Client: My target is prefoldin from Kickxellaceae: MAEDSTMQQVYFRITQKIQDSQKQIGQIEAQIAGNDRESRLASLTRREIEGLDSSTPMYKSVGKMFVQAPRDALIDELDASIESAKTMTDALEKKHKFVKRELDEATGNLRDVIQSMKASAAASSSATA

The starting nanobody, numbered sequentially rather than by an antibody scheme, is: EVQLQASGGGFVQPGGSLRLSCAASGATSSNYGMGWFRQAPGKEREFVSAISNGPSGTHYYADSVKGRFTISRDNSKNTVYLQMNSLRAEDTATYYCAWGRFFSSGFLVLYWGQGTQVTVSS

Predicted structure:
């Protein structure tokens, strides 16, 4: 009786952990996909700029204002953005592996708890027979 | 080599509506962002609205136009639209279509369209 109540508390805690881990994984995967898309588009933009005539004026919006930007400064900003996205994705992939490991462990723990609850239920039924 | 053709400007009374469109031509793909800027006489050009890169782009609006303007995109026609409702005198400006790239620091415009005049007056 008291062991079954404790087992139910453990069951609830594990299922909550699984749900939280699954939510985190979904969020991390979405962030990685977004970063990858932005990095690829920044790389395409860099190639587009390299194909433009060197005298082509370029503009960057900052708040309410336009600032004409030198070609080299824009390329440097694009390269920095690509590198920043790569660093962010690497960090997110490490976090993804960690949370996925936690999910696998919680899933295994849930299986063990369910097996224990089934064994306890079977023992109780036999005693009443 | 991208060329932008903007249209839909005109004269309208306060509270009225206009719809701007901008068609992109050349080696263009929907993987770039598109948007609208405006410039009133004696003022600097300011951001109005944009759709970020990609087919499921995020919609952006300047605070002064939120709730009144709606941006949309037809990827099959490489065309962006700006539906302007509840127009006010302060919306009077030349509106410029822009094509480029979103970054964390802003919208980098690679190509500009020719302006289209929007005049809101009694």
């Amino acid at each position: 009786m008291a062991e079954d109540s404790t087992m139910q508390q453990v069951y609830f805690r594990i299922t909550q952990k699984i749900q939280d881990s699954q939510k985190q994984i979904g969020q991390i995967e979405a962030q990685i996909a977004g970063n990858d898309r932005e990095s690829r588009l920044a790389s395409l933009t860099r190639r587009e700029i390299e194909g433009l005539d060197s005298s082509t004026p370029m503009y960057k919006s900052v708040g309410k204002m336009f600032v004409q930007a030198p070609r080299d400064a824009l390329i440097d900003e694009l390269d920095a953005s690509i590198e920043s996205a790569k660093t962010m994705t690497d960090a997110l992939e490490k976090k993804h592996k960690f949370v996925k490991r936690e999910l696998d462990e919680a899933t295994g723990n849930l299986r063990d708890v369910i097996q224990s609850m089934k064994a306890s239920a079977a023992a109780s039924s036999s005693a009443t027979a | 080599e991208v060329q932008l053709q903007a249209s839909g400007g005109g004269f309208v009374q306060p509270g009225g509506s206009l719809r701007l469109s901008c068609a992109a031509s050349g080696a263009t793909s929907s993987n770039y962002g598109m948007g609208w800027f405006r410039q009133a006489p004696g003022k600097e050009r300011e951001f109005v609205s944009a759709i970020s890169n990609g087919p499921s782009g995020t919609h952006y609006y300047a605070d002064s136009v939120k709730g009144r303007f709606t941006i949309s995109r037809d990827n099959s026609k490489n065309t962006v639209y700006l539906q302007m409702n509840s127009l006010r005198a302060e919306d009077t400006a030349t509106y410029y279509c822009a094509w480029g790239r979103f970054f964390s620091s802003g919208f980098l415009v690679l190509y500009w369209g020719q302006g289209t005049q929007v005049t809101v007056s009694s």

How does it sit?

Consultant: Every structure and outcome here is computed, with no experimental test. The binder's CDR3 pairs with a target strand, Phe107 and Val109 making backbone hydrogen bonds to the target's Ser61 and Tyr59. The binder's Arg101, Phe103, Leu108 and Leu110 lie against target helices, while its framework residues Phe37, Arg45 and Trp112 surround the target's Phe66.

Client: How does the binder change Gly106Pro stack up against this working design?

Consultant: Behind it in predicted binding. Gly106 only grazes the target's Ser61, yet the mutant has no reliable placement. Proline may forbid a backbone shape that glycine allows just before the paired strand.

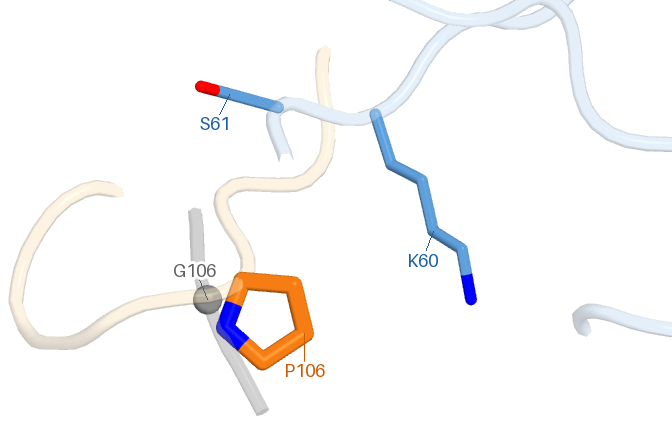
Gly106Pro near the target's Lys60 and Ser61, with the old side chain gray, the new one orange and target residues blue. In every panel, a dashed line is a polar contact in that particular model; only those that persist from model to model count as bonds in the text.

Client: Say whether Tyr32Arg raises binding.

Consultant: It doesn't; predicted binding drops. This CDR1 tyrosine just brushes the target's Leu44, Thr45 and Glu48, and the mutant's position is uncertain. Such light contacts don't explain the loss.

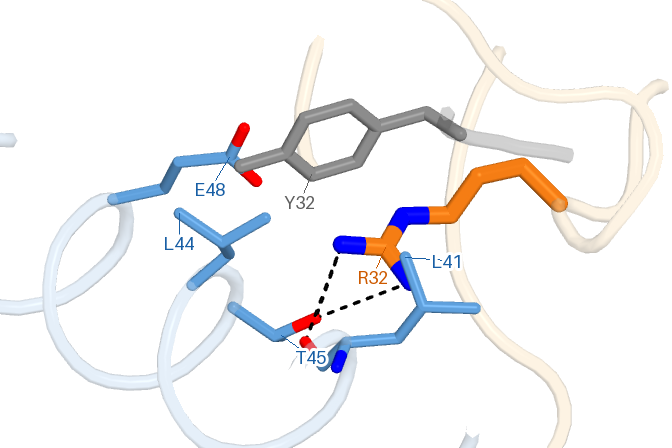
Tyr32Arg beside the target's Leu41, Leu44, Thr45 and Glu48.

Client: Is the binder worse after Phe107Arg?

Consultant: No, it is predicted to bind better, and this becomes the working design. Arg107 keeps the strand pairing with the target's Ser61, adds a hydrogen bond from its backbone to that serine, and rests against the target's Phe66.

The whole binder shifts too. Its Phe47 reaches Phe66 as Arg45 and Trp112 leave it, Arg45 meets the target's Tyr59, Phe103 gains Leu41, and Phe37 loses Ser61. The benefit may come from this reseating, since no salt bridge appears at 107.

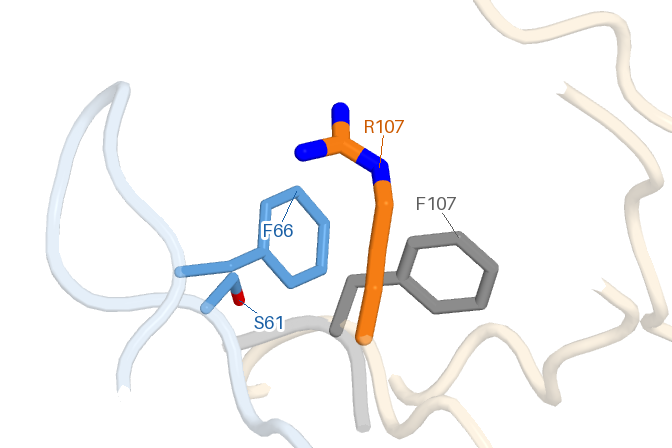
Phe107Arg with the target's Ser61 and Phe66.

Client: How does Ser104Thr compare with the working design?

Consultant: Far behind in predicted binding. Ser104, in CDR3, hydrogen-bonds through its backbone to the target's Glu38, and the mutant finds no dependable fit. Threonine's extra methyl may crowd or reshape the loop.

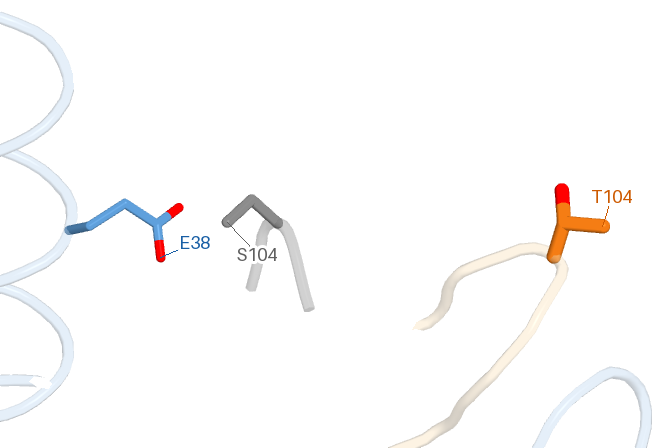
Ser104Thr, laid onto the earlier design's pose, beside the target's Glu38.

Client: Does Phe102Ile raise binding?

Consultant: No, it is expected to lower it. Phe102 hardly reaches the target's Leu41, and the mutant cannot be placed with confidence. The ring might support CDR3's shape, but target contacts give no explanation.

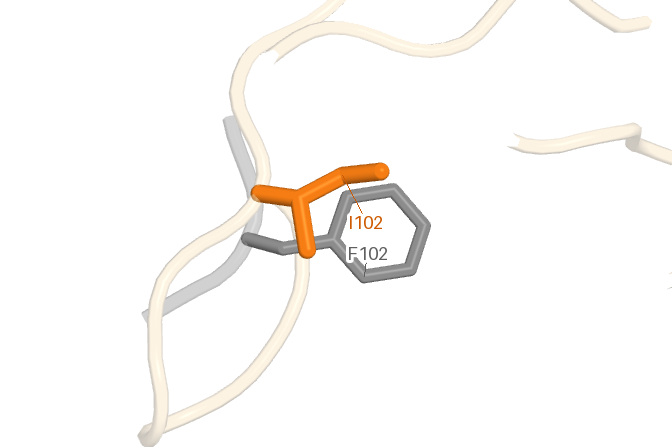
Phe102Ile, with no target residue close enough to be drawn.

Client: Is Arg101Leu a worse binder than the working design?

Consultant: Yes, it is predicted to bind worse, with no settled pose. Arg101 lies along the target's Leu41, Leu44 and Thr45, hydrogen-bonds to Thr45 and forms a salt bridge with Glu48. Leucine offers nonpolar surface but neither polar interaction, which probably accounts for the drop.

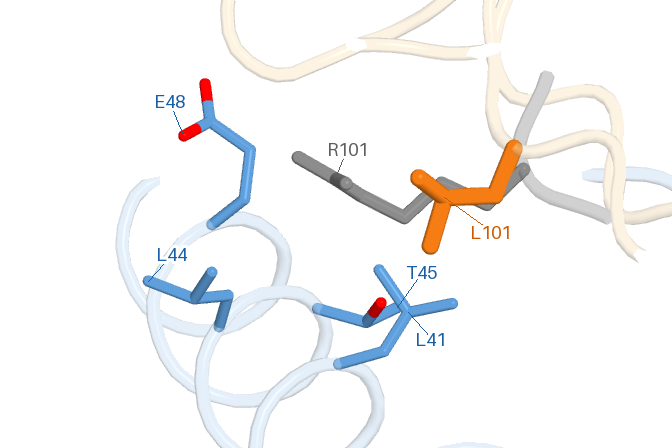
Arg101Leu against the target's Leu41, Leu44, Thr45 and Glu48.

Client: Where does Phe103Trp stand against the working design?

Consultant: Far behind on computed binding. Phe103 nestles among the target's Leu41, Ala42, Thr45 and Leu78, whereas the mutant has no convincing placement. This largely nonpolar hollow may be too small for tryptophan's double ring.

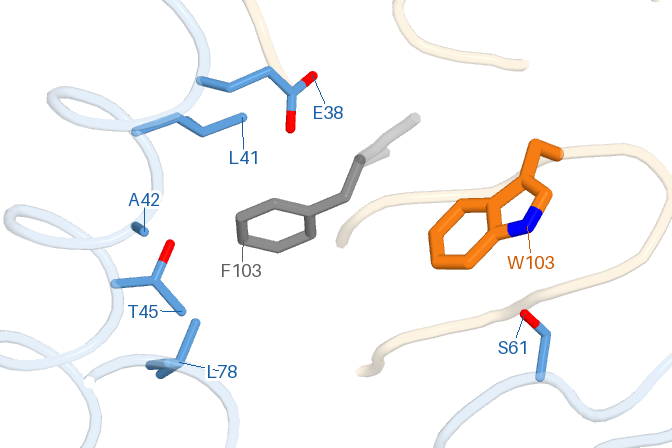
Phe103Trp, laid onto the earlier design's pose, among the target's Glu38, Leu41, Ala42, Thr45, Ser61 and Leu78.

Client: Say whether Arg101Glu improves binding.

Consultant: It doesn't; predicted binding falls sharply, and the pose is unresolved. Arginine's salt bridge partner, the target's Glu48, would now face another negative charge. That repulsion could explain why glutamate costs more than neutral leucine.

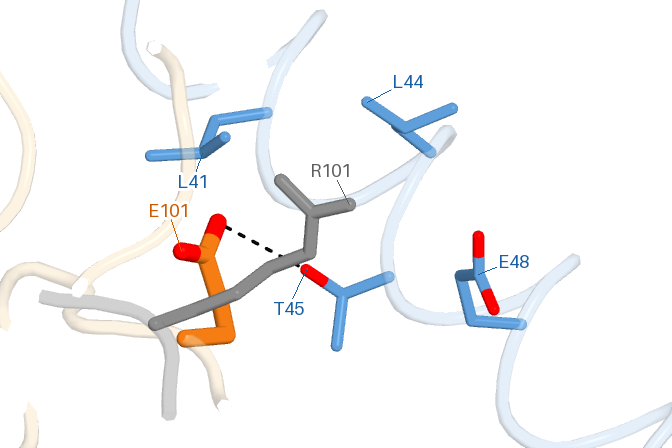
Arg101Glu with the target's Leu41, Leu44, Thr45 and Glu48.

Client: Is binding worse after Leu108Ser?

Consultant: Yes, much worse in the prediction. Leu108, between the strand-pairing residues, presses against the target's Lys60 and Leu74. The mutant docks in no trustworthy way, probably because small, polar serine leaves their hydrocarbon surfaces uncovered.

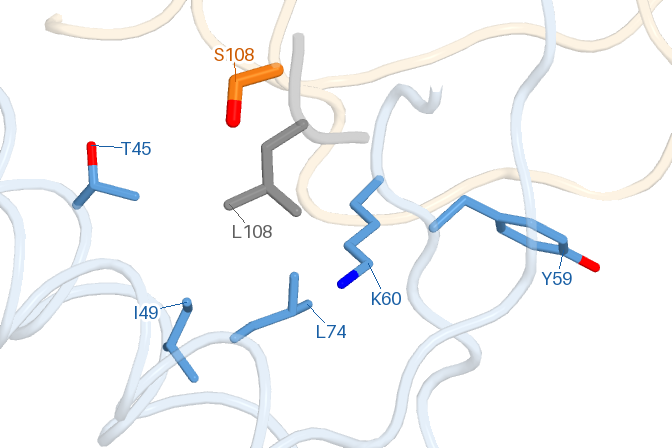
Leu108Ser near the target's Thr45, Ile49, Tyr59, Lys60 and Leu74.

Client: How does Val109Ser stack up?

Consultant: Far behind the working design in predicted binding, with no reliable pose. Val109 pairs with the backbone of the target's Tyr59 and touches both Tyr59 and Phe66. Serine could make the same backbone bond, so the likelier losses are nonpolar contact and valine's preference for strands.

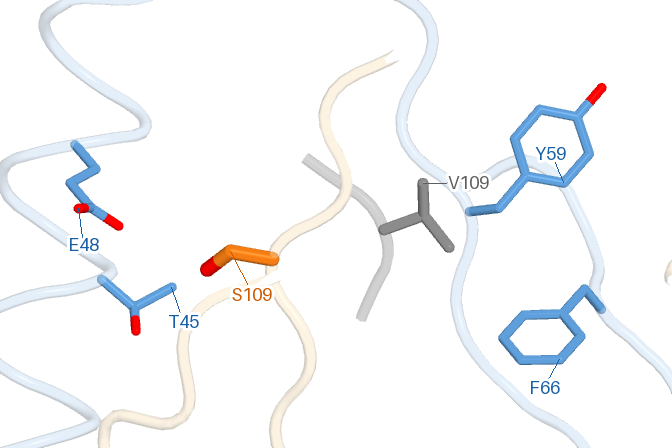
Val109Ser, laid onto the earlier design's pose, near the target's Thr45, Glu48, Tyr59 and Phe66.

Client: Does Leu110Lys strengthen binding?

Consultant: No, it is predicted to weaken it greatly. Leu110 sits against the target's Thr45 and Ile49, and the mutant's placement is doubtful. Burying a charge on that mostly nonpolar patch is probably costly.

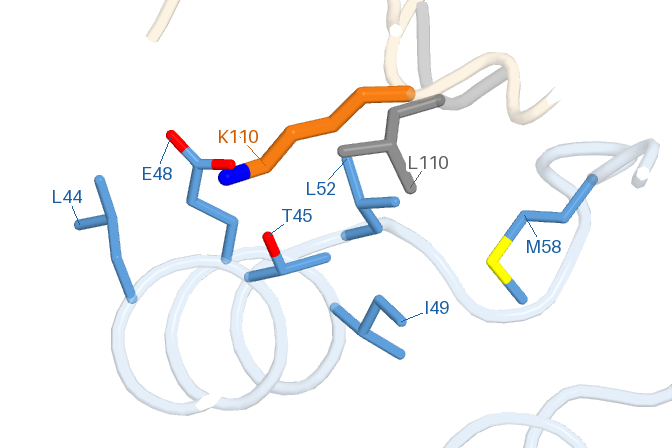
Leu110Lys, laid onto the earlier design's pose, near the target's Leu44, Thr45, Glu48, Ile49, Leu52 and Met58.

Client: Is the binder worse with Ser104Asp?

Consultant: Yes, modelled binding is far worse, and no clear pose emerges. Aspartate puts a negative charge where the loop's backbone bonds to the target's Glu38. Repulsion may contribute, though neutral threonine also does badly, so size or loop shape probably matters too.

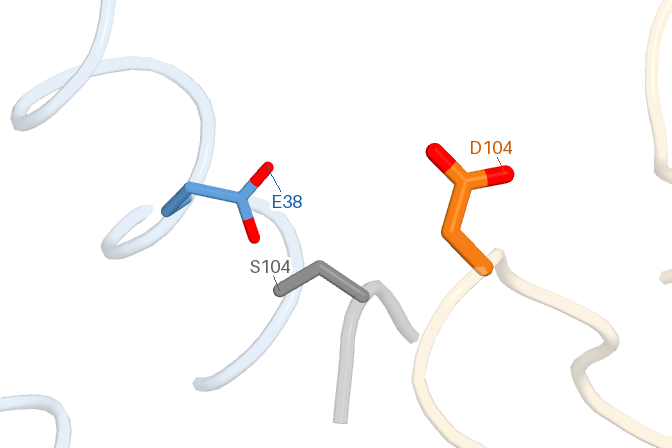
Ser104Asp beside the target's Glu38.

Client: How does Leu110Gln measure up to the working design?

Consultant: Far behind in expected binding, without a dependable placement. Glutamine is uncharged, yet like lysine it substitutes poorly for leucine against the target's Thr45 and Ile49. Together they suggest this spot disfavors polar side chains generally.

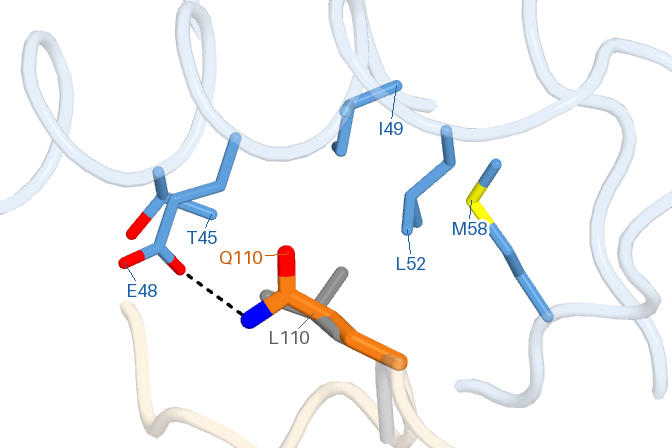
Leu110Gln near the target's Thr45, Glu48, Ile49, Leu52 and Met58.

Client: Say whether Val109Tyr raises binding.

Consultant: It does, by a large predicted margin, and it joins Phe107Arg in the working design. Tyr109 keeps the backbone bond to the target's Tyr59 and the contact with Phe66, though it gives up valine's side-chain contact with Tyr59. The binder's Leu110 moves from the target's Thr45 and Ile49 to Leu52 and Met58. A broad ring may cover Phe66 better than valine or serine can, and the resettled leucine may also help.

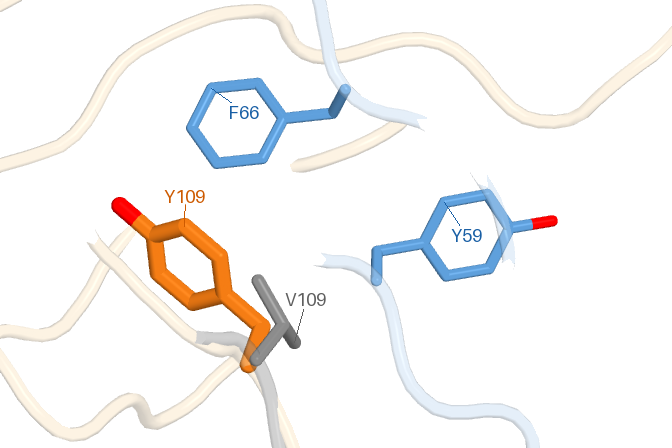
Val109Tyr with the target's Tyr59 and Phe66.

Client: Is Asn31Thr worse than that working design?

Consultant: Yes, it is predicted to bind worse. Asn31, in CDR1, rests against the target's Leu41, while threonine only skims it. The shorter reach plausibly costs that contact.

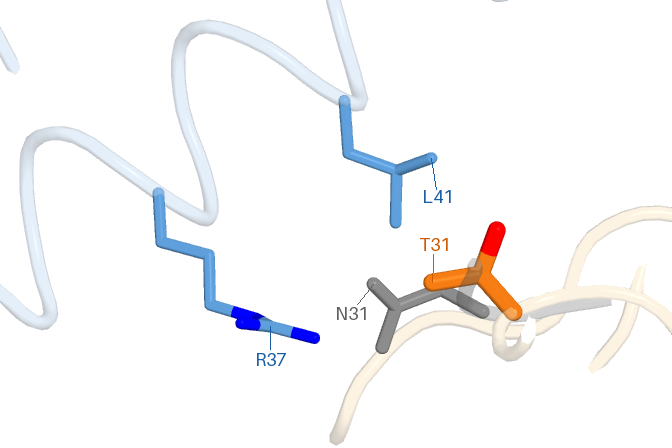
Asn31Thr near the target's Arg37 and Leu41.

Client: How does Ser104Tyr compare?

Consultant: Far behind the working design in predicted binding. Ser104 now hydrogen-bonds to the target's Glu38 through both backbone and side chain. Tyrosine loses those bonds and instead leans on the target's Glu38 and Ser81, while the binder's Leu110 regains Ile49. The added contact apparently cannot replace serine's compact, hydrogen-bonded fit.

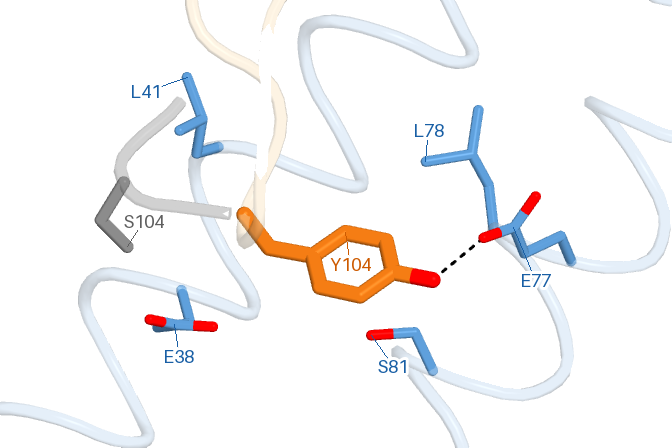
Ser104Tyr, with the old binder laid onto the new pose, near the target's Glu38, Leu41, Glu77, Leu78 and Ser81.

Client: Which design is best overall?

Consultant: Phe107Arg/Val109Tyr, predicted to bind far better than the start, with a moderately confident interface. Its sequence is: EVQLQASGGGFVQPGGSLRLSCAASGATSSNYGMGWFRQAPGKEREFVSAISNGPSGTHYYADSVKGRFTISRDNSKNTVYLQMNSLRAEDTATYYCAWGRFFSSGRLYLYWGQGTQVTVSS

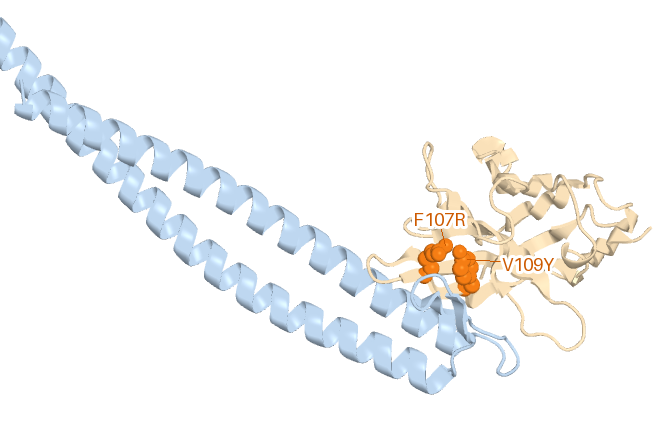
The whole final complex, with the target pale blue, the binder pale orange and side chains that differ from the start as orange spheres.

Client: What does this target want from a binder?

Consultant: The predictions favor a CDR3 paired with the target's strand at Tyr59 and Ser61, with arginine at binder position 107 and tyrosine at 109, both against the target's Phe66. The binder's Phe37, Arg45, Phe47 and Trp112 help cover the target's Tyr59 and Phe66, though no mutant tests them.

Toward the target's helices, they favor leucines at binder positions 108 and 110, phenylalanine at 103 in the hollow by Leu41 and Leu78, arginine at 101 facing Glu48, and a small serine at 104 bonding to Glu38. Around the edges, the binder's Asn31, Tyr32, Phe102 and Gly106 all outperform the replacements tried, so light contact does not make a position free to change.

They disfavor small or polar replacements along 108 to 110, extra bulk at 103 or 104, proline at 106, and acidic side chains facing the target's Glu38 or Glu48.